Refining a minibinder against a nuclear transport factor 2 family protein

The surface covered by the binder lay mostly on the beta strands of the target, a bacterial protein of the nuclear transport factor 2 family. It combined hydrophobic side chains with charges of both signs and extended onto a loop near the C terminus. The binder, 93 residues long, rested its first two helices on it.

Target sequence: MTTKEIVDKYFECVNKGDWDGWLELFDDKVVMDEQMLGHIEGRKDLAKGIEGLRSNKDFHNYPQEIVIEGERAVVICHLTTPFHNNKIDIRVANFYKIKNGKIVYFANFHDTAPFKG

Starting binder sequence: SQEELENVALQVVQTIVLAVHRNKHLFTEEEKDLLFDIVPALVKDPNALNEEAFDKVEAILKRLAPKSEEIKEFLEEAEEIREEFREVMRRMQ

Here is the predicted structure of the unmutated complex.
Amino acid sequence: MTTKEIVDKYFECVNKGDWDGWLELFDDKVVMDEQMLGHIEGRKDLAKGIEGLRSNKDFHNYPQEIVIEGERAVVICHLTTPFHNNKIDIRVANFYKIKNGKIVYFANFHDTAPFKG
Amino acid sequence: SQEELENVALQVVQTIVLAVHRNKHLFTEEEKDLLFDIVPALVKDPNALNEEAFDKVEAILKRLAPKSEEIKEFLEEAEEIREEFREVMRRMQ
């Protein structure tokens, strides 16, 4: 899969709630700096980190701008999810590094204040 | 506040991404590499945003601004974000 195809599939899986398909996009030894989950090493620990999302049918993340440069991608996206007694609605920057058709590094960045209230 | 710094850093990331995306053919490979190194650094740590990071971004945009009105607009946006950054840093002292 090309970098663009992997990024498109990433959001397709998220928005369909296909977390098994989502996990298959990642290299076995992926490194992730997810702002809410923290630093994660390995697809196995990533799978543990997203277990709470499997029951959240209202977790959506919509790409607004996709930039592909070689094996790197940045996506500005719009994340919506219920969180405690509120609805989160924020802008997020996702960064991807691809190698051999798999995500080997992922990081995201957003305003954390809405998650702290 | 740290929240304000996070928002400013996100604005810098958005400006970089859109400038490169809409004007790919104007940037050298070295410029794209430098800009894409800044992006993940800010994602990992908003406190990596500093005057040197702005200097690097603005230098690239200033070189390209004569070639593209859109790049000139991104340069102006970056300059506005830099002023906001300085105000945020002042309030955090």
């Amino acid at each position: 899969m090309t970098t663009k195809e992997i990024v498109d599939k990433y959001f397709e899986c998220v928005n369909k709630g296909d977390w098994d398909g989502w996990l298959e996009l990642f290299d076995d030894k992926v490194v992730m700096d997810e702002q809410m989950l923290g630093h994660i090493e390995g697809r196995k620990d990533l799978a543990k980190g997203i277990e709470g999302l499997r029951s959240n049918k209202d977790f959506h993340n919509y790409p607004q701008e996709i930039v592909i440069e070689g094996e790197r991608a940045v996506v500005i996206c719009h994340l919506t999810t219920p969180f405690h007694n509120n609805k989160i609605d924020i802008r997020v920057a996702n960064f991807y590094k691809i190698k051999n058709g798999k995500i080997v590094y992922f990081a995201n960045f957003h305003d954390t204040a809405p998650f702290k209230g | 506040s740290q929240e304000e710094l996070e928002n400013v850093a996100l604005q810098v990331v958005q400006t970089i991404v859109l400038a490169v995306h809409r004007n790919k053919h104007l940037f050298t490979e070295e410029e794209k590499d430098l800009l894409f190194d800044i992006v993940p650094a800010l994602v990992k740590d908003p406190n990596a945003l500093n005057e040197e990071a702005f200097d690097k971004v603005e230098a690239i945009l200033k070189r390209l601004a004569p070639k593209s009105e859109e790049i000139k607009e991104f340069l102006e946006e970056a300059e506005e974000i830099r002023e906001e950054f300085r105000e945020v840093m002042r309030r955090m002292q």

All structures were computed, and the effect of each replacement was deduced from how a predicted interface was rated, with nothing measured. Every mutant was made from the best design so far and compared with it.

The first mutant carried F36I, in the binder's second helix, where Phe36 lay against target Glu69, Arg72 and Val74. It ranked worse and was dropped. The prediction could not place this binder reliably, perhaps because a short, branched isoleucine could not cover the same surface as a flat ring.

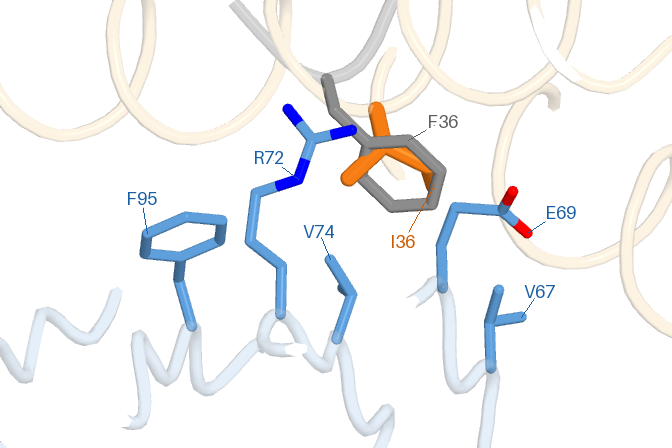
F36I is shown near target Glu69, Arg72 and Val74, with the old side chain gray, the new one orange and target residues blue. Only one of the repeated predictions is pictured each time, with dashes for its possible hydrogen bonds; the text follows the consensus of the predictions, so the two can differ.

E3Y changed the start of the first helix, where Glu3 touched target Ala113 and the similarly charged Asp111. The mutant came out far ahead in the prediction and became the best design so far. Tyr3 lay against target Ala113 and Lys116, while binder Asp37 gained a salt bridge to target Arg72. Exchanging a repelled charge for a broad ring probably suited this end of the site.

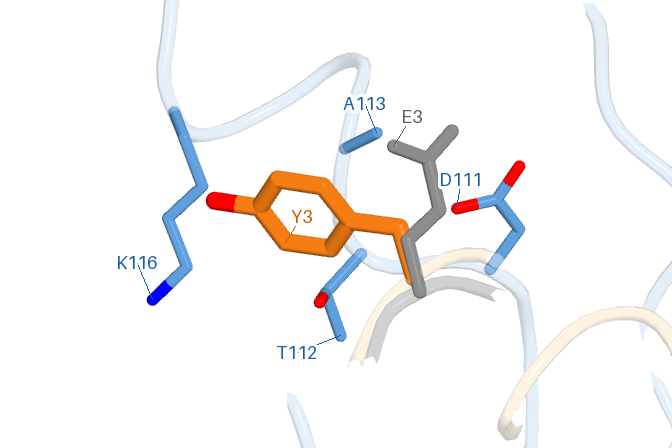
E3Y is shown with target Asp111, Thr112, Ala113 and Lys116.

H21Y replaced a first-helix histidine that touched target Glu65 and Val67 and hydrogen-bonded to the backbone of Ile66. This mutant ranked far worse and was set aside. Tyrosine reached the same residues without the hydrogen bond, and binder Val39, Leu42 and Val43 lost contacts. Those distant losses suggested that the larger ring had shifted the binder in this sequence context.

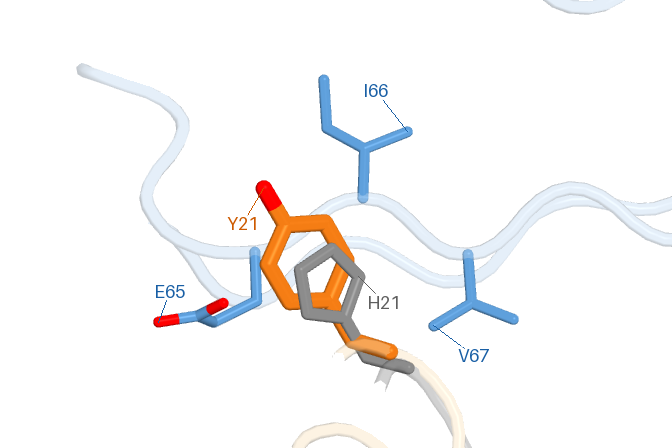
H21Y is shown beside target Glu65, Ile66 and Val67.

Y3F and F36Y were made together. Binder Tyr3 had touched target Ala113 and Lys116, and Phe36 had covered target Val67, Glu69, Arg72 and Val74. The pair fell far behind and was discarded. With no dependable model of the complex, the loss of one hydroxyl could not be separated from the addition of the other.

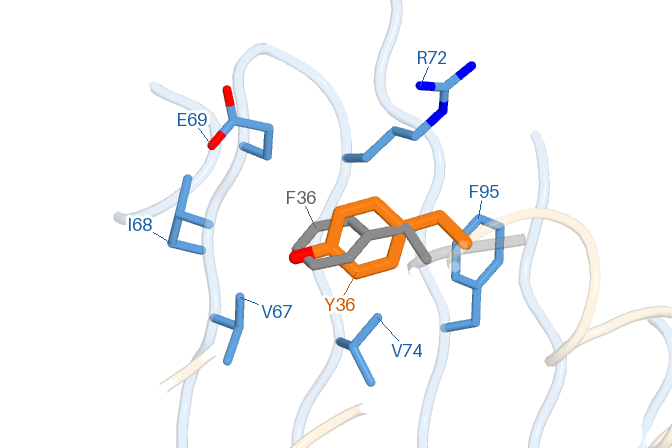
F36Y is shown among target Val67, Glu69, Arg72, Val74 and Phe95.

L10F enlarged a first-helix residue that sat against target Arg91 and Phe109. The mutant ranked worse, so leucine stayed. The ring additionally reached target Ile76, Val92 and Ala93, but binder Tyr3 and Glu6 lost contacts with the target's C-terminal region. Extra bulk may have pried the start of the helix away.

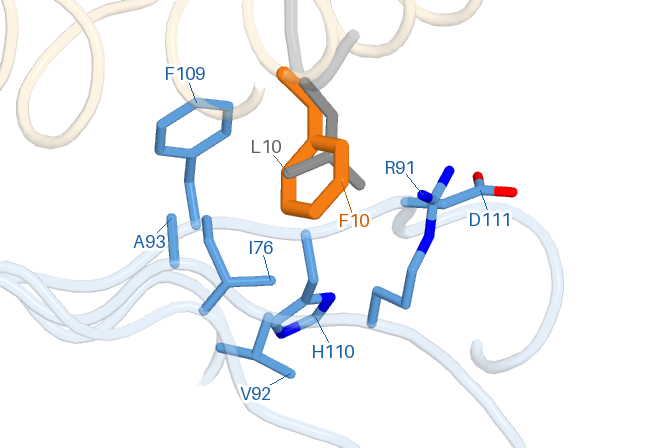
L10F is shown with target Ile76, Arg91, Ala93 and Phe109.

Another mutant combined D33S and K44R in the second helix. Binder Asp33 had formed a salt bridge with target Arg72, while Lys44 only grazed target Asp33 and Tyr105. It came out behind and was not kept. Arg44 settled against target Tyr105, Ser33 scarcely reached Arg72, and binder Val39, Leu42 and Val43 lost contacts. The helix may have been less well seated, though neither replacement could be singled out.

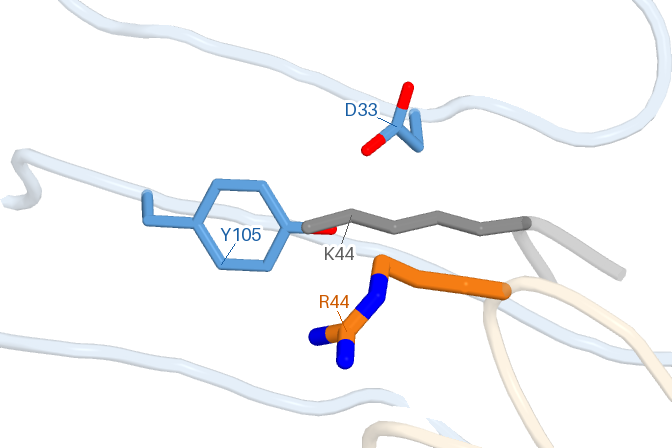
K44R is shown near target Asp33 and Tyr105.

P40E replaced a second-helix proline that rested on target Phe95. The ranking was about the same, and the replacement was not adopted. Glu40 kept that contact and formed salt bridges with target Arg72 and Lys97. These gains were possibly offset by losses elsewhere, including the bridge from binder Lys32 to target Glu69.

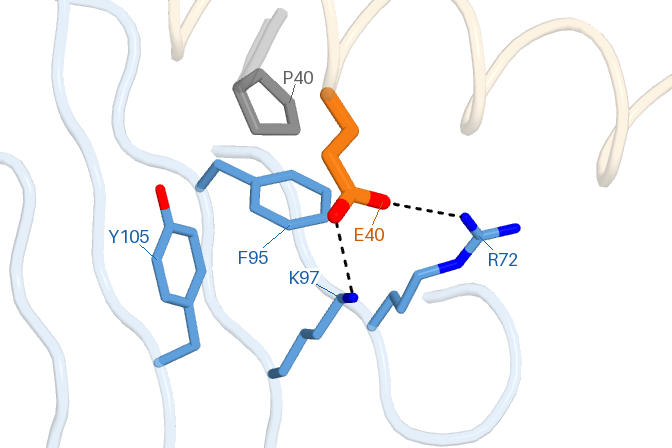
P40E is shown with target Arg72, Phe95 and Lys97.

H21Y and P40E were then combined, replacing the histidine beside target Glu65, Ile66 and Val67 and the proline on target Phe95. This mutant ranked better, and both replacements were carried forward. Tyr21 lay against target Glu65 and Val67, Glu40 again bridged Arg72 and Lys97, and binder Tyr3 gained a hydrogen bond to target Asp111. Neither replacement had helped alone, so the benefit apparently depended on the combination. Perhaps the salt bridges held the binder in a position that accommodated the tyrosine.

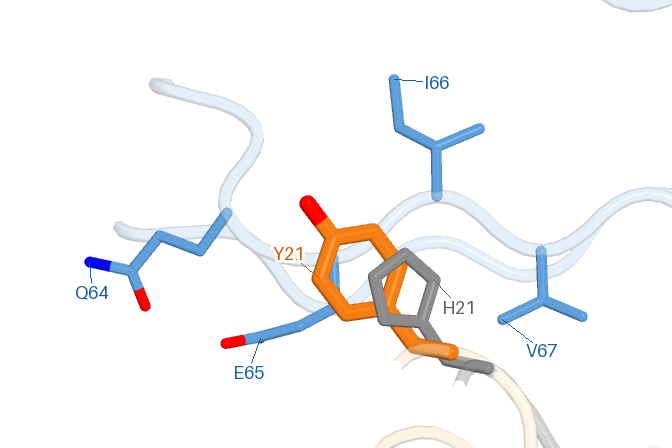
H21Y is shown with target Gln64, Glu65, Ile66 and Val67.

V20M lengthened a first-helix side chain that touched target Val67. The prediction put the mutant ahead, making it the best design so far. Met20 had the same partner, and binder Val13 gained a contact with target Phe109 as Glu6 lost one. Flexible methionine may have fitted more snugly, but the contacts gave no clear explanation.

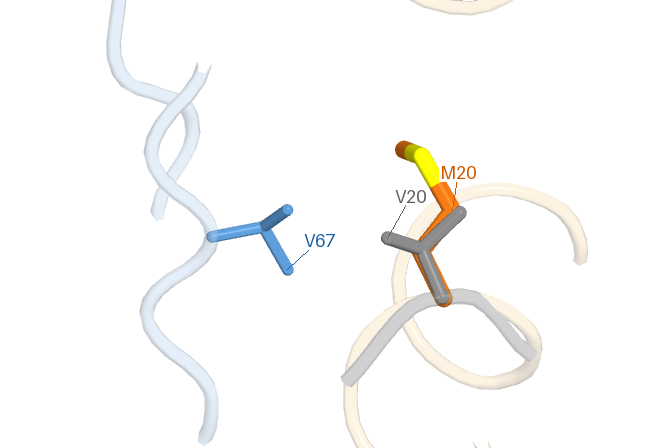
V20M is shown next to target Val67.

E40K reversed the charge of the binder residue that touched target Phe95 and bridged Arg72 and Lys97. It ranked far worse, and glutamate was retained. Lys40 lay against target Phe95 and Tyr105 with both salt bridges gone. A positive charge was probably ill suited to a spot flanked by basic residues.

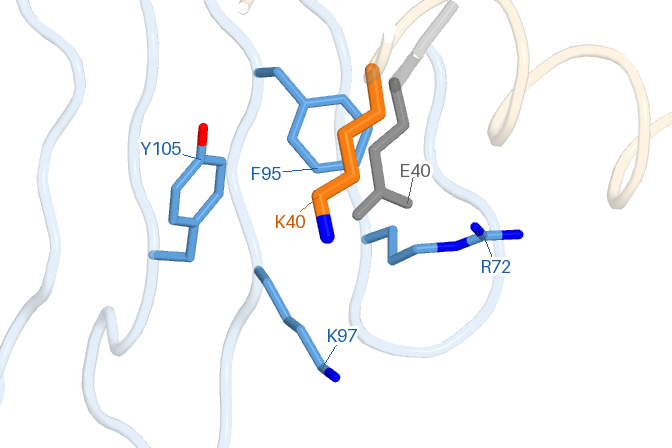
E40K is shown among target Arg72, Phe95, Lys97 and Tyr105.

D37E added a methylene group to a second-helix acid that formed a salt bridge with target Arg72. The mutant came out behind and was dropped. Glu37 made only marginal contact with the arginine, which also lost its bridge to binder Glu40 and a backbone hydrogen bond with binder Asp33. The longer side chain seemed to disturb this network.

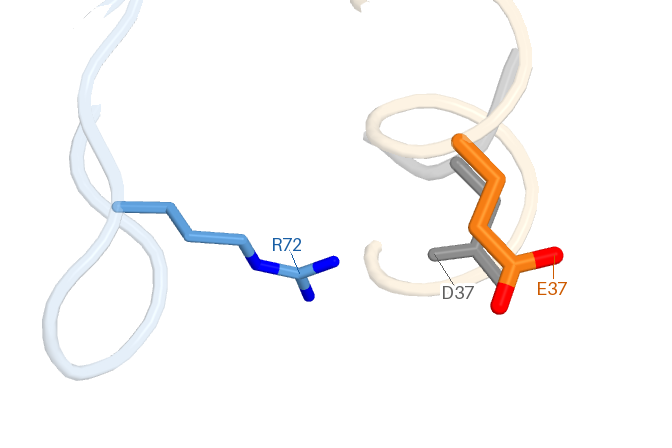
D37E is shown beside target Arg72.

D33E lengthened the acid one turn earlier, which had a salt bridge and a backbone hydrogen bond with target Arg72 and lay near the like charge of Glu69. The ranking hardly moved, and aspartate stayed. Glu33 kept the hydrogen bond and touched target Glu69 but lost the bridge. That bridge appeared dispensable, perhaps because binder Asp37 and Glu40 still engaged the arginine.

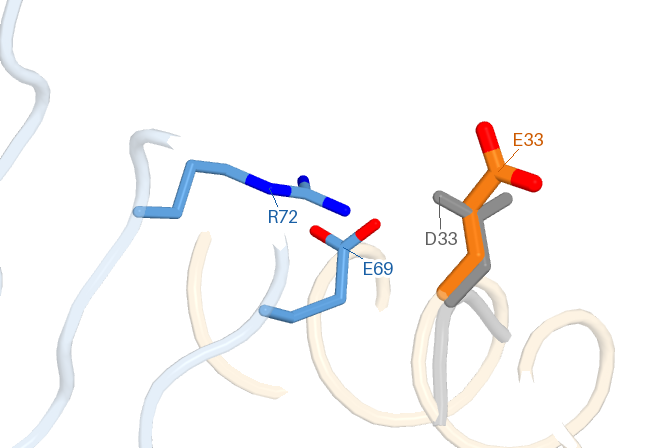
D33E is shown with target Glu69 and Arg72.

V17F was paired with K44M. Binder Val17 had rested on target Val74 and Ile76, and Lys44 on target Tyr105, near the positive Lys97. This mutant ranked far worse and was discarded. Met44 kept the tyrosine contact, while Phe17 spread onto target Glu65, Ile66 and Val67, and binder Ala9 and Val39 lost contacts. Crowding by the ring was plausible, but its effect was not isolated.

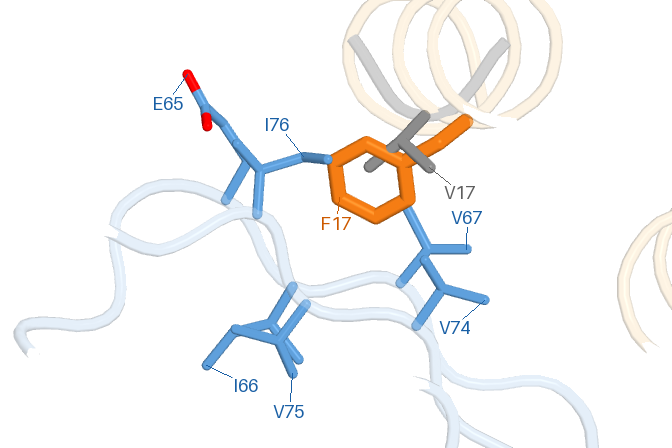
V17F is shown with target Glu65, Val67, Val74 and Ile76.

N7S and A9V both changed the first helix, where Asn7 just brushed target Asp111 and Ala9 touched target Phe109. The mutant came out ahead, and both replacements were kept. Ser7 formed a backbone hydrogen bond with target Asp111, Val9 lay on Phe109, and binder Glu6 regained contacts with Phe109 and the backbone of Thr112. The helix may have settled better against the loop through either replacement or both.

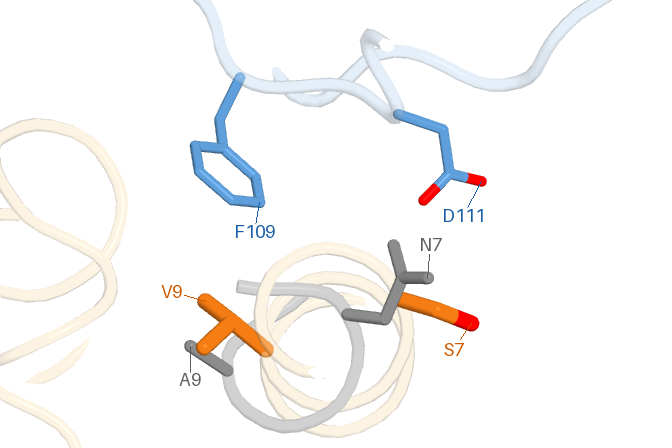
N7S and A9V are shown with target Asp111 and Phe109.

E6P was combined with F36Y. Binder Glu6 had touched target Phe109 and hydrogen-bonded to Thr112, while Phe36 by now contacted target Val67, Ile68, Glu69, Arg72, Ala73, Val74 and Phe95. The pair ranked far worse and was dropped. Pro6 touched target Phe109 and Asp111 without the hydrogen bonds, and Tyr36 retained only Glu69, Arg72 and Val74. Either proline's disruption of the helix or a hydroxyl on a largely hydrophobic patch could have been responsible.

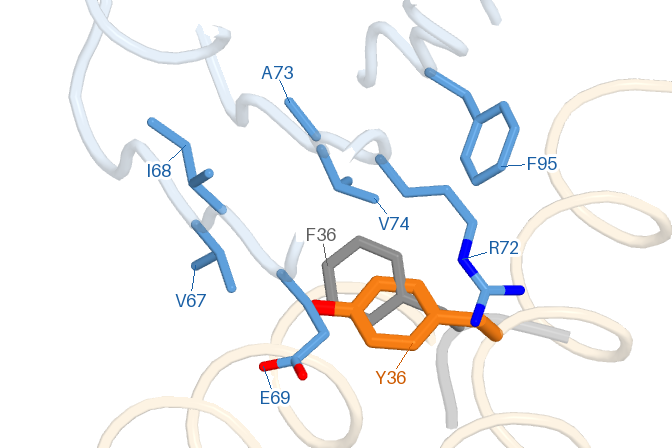
F36Y is shown among target Val67, Ile68, Ala73, Val74 and Phe95.

D37E was tested again, now with Ser7 and Val9 present and Asp37 still bridging target Arg72. This time the mutant came out about level, and it was not adopted. Glu37 again scarcely reached the arginine, and binder Asp33 and Glu40 lost the same bonds as before. The cost of disturbing this network seemed to depend on the rest of the binder, for reasons the contacts did not reveal.

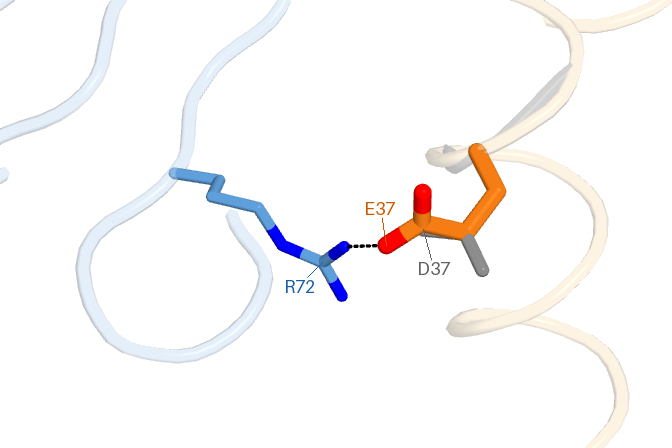
D37E is shown near target Arg72.

E6A and E40D shortened two binder acids, the first hydrogen-bonded to target Thr112 and the second bridging target Arg72 and Lys97. The prediction placed the mutant far behind, so both glutamates stayed. Ala6 touched only target Phe109, and Asp40 kept Phe95 and Lys97 but lost the bridge to Arg72. Lost polar bonds at either position could have accounted for the drop.

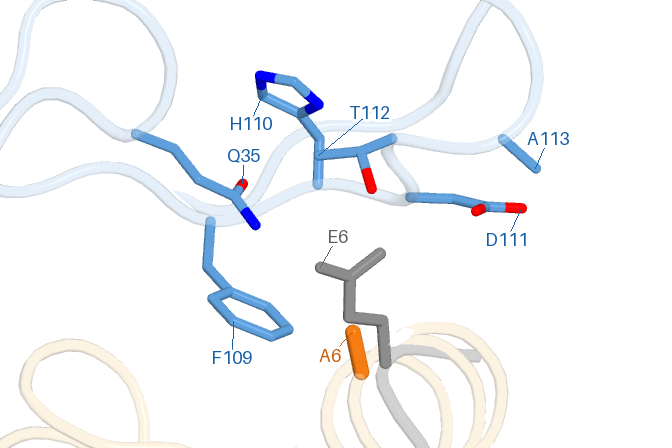
E6A is shown with target Phe109, Asp111 and Thr112.

S7R replaced the binder serine that shared a backbone hydrogen bond with target Asp111. It ranked about the same, and serine was retained. Arg7 lay against the aspartate and formed a salt bridge with it, so one polar interaction may simply have substituted for another.

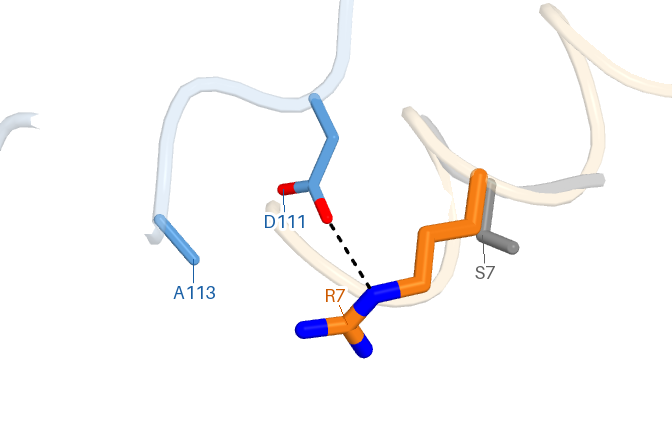
S7R is shown with target Asp111 and Ala113.

F36W enlarged the binder ring that spanned the patch around target Val67, Val74 and Phe95. The mutant ranked worse and was not kept. Trp36 held most of those contacts but lost target Ile68, while binder Met20 and Tyr21 lost their contacts with target Val67 and Glu65, respectively. The larger ring probably displaced the neighboring helix.

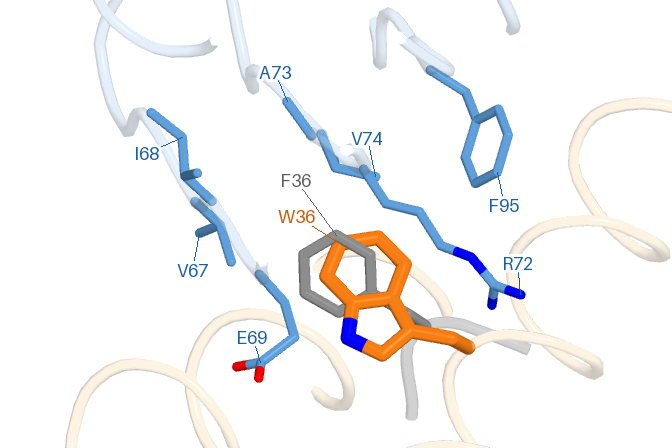
F36W is shown among target Val67, Ile68, Arg72, Val74 and Phe95.

The best design overall carried E3Y, N7S, A9V, V20M, H21Y and P40E. It ranked far better than the starting design, and its interface was predicted with confidence.

Final binder sequence: SQYELESVVLQVVQTIVLAMYRNKHLFTEEEKDLLFDIVEALVKDPNALNEEAFDKVEAILKRLAPKSEEIKEFLEEAEEIREEFREVMRRMQ

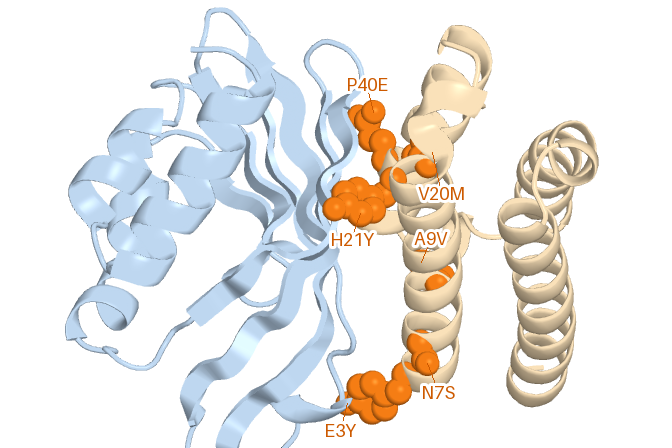
The final complex is shown with the target pale blue, the binder pale orange and side chains that differ from the start as orange spheres.

For this target, the predictions favored a close-fitting hydrophobic center. Binder position 36 preferred phenylalanine to isoleucine or tryptophan over target Val67, Val74 and Phe95. Leu10 and Val17 covered the strands around target Arg91 and Ile76, and mutants with phenylalanine at either position ranked worse, although Phe17 was never tested alone. Methionine at position 20 was favored beside target Val67, and tyrosine at 21 only when Glu40 was present.

Around that center, the predictions favored glutamate at binder position 40, facing target Arg72 and Lys97, with Asp37 in support and either acid tolerated at 33. Near the target's C terminus they favored tyrosine over glutamate at position 3, a Glu6 able to hydrogen-bond to target Thr112, and Val9 accompanied by serine or arginine at 7. They argued against a positive charge at position 40 and against added bulk that gained local contacts while unseating other parts of the binder.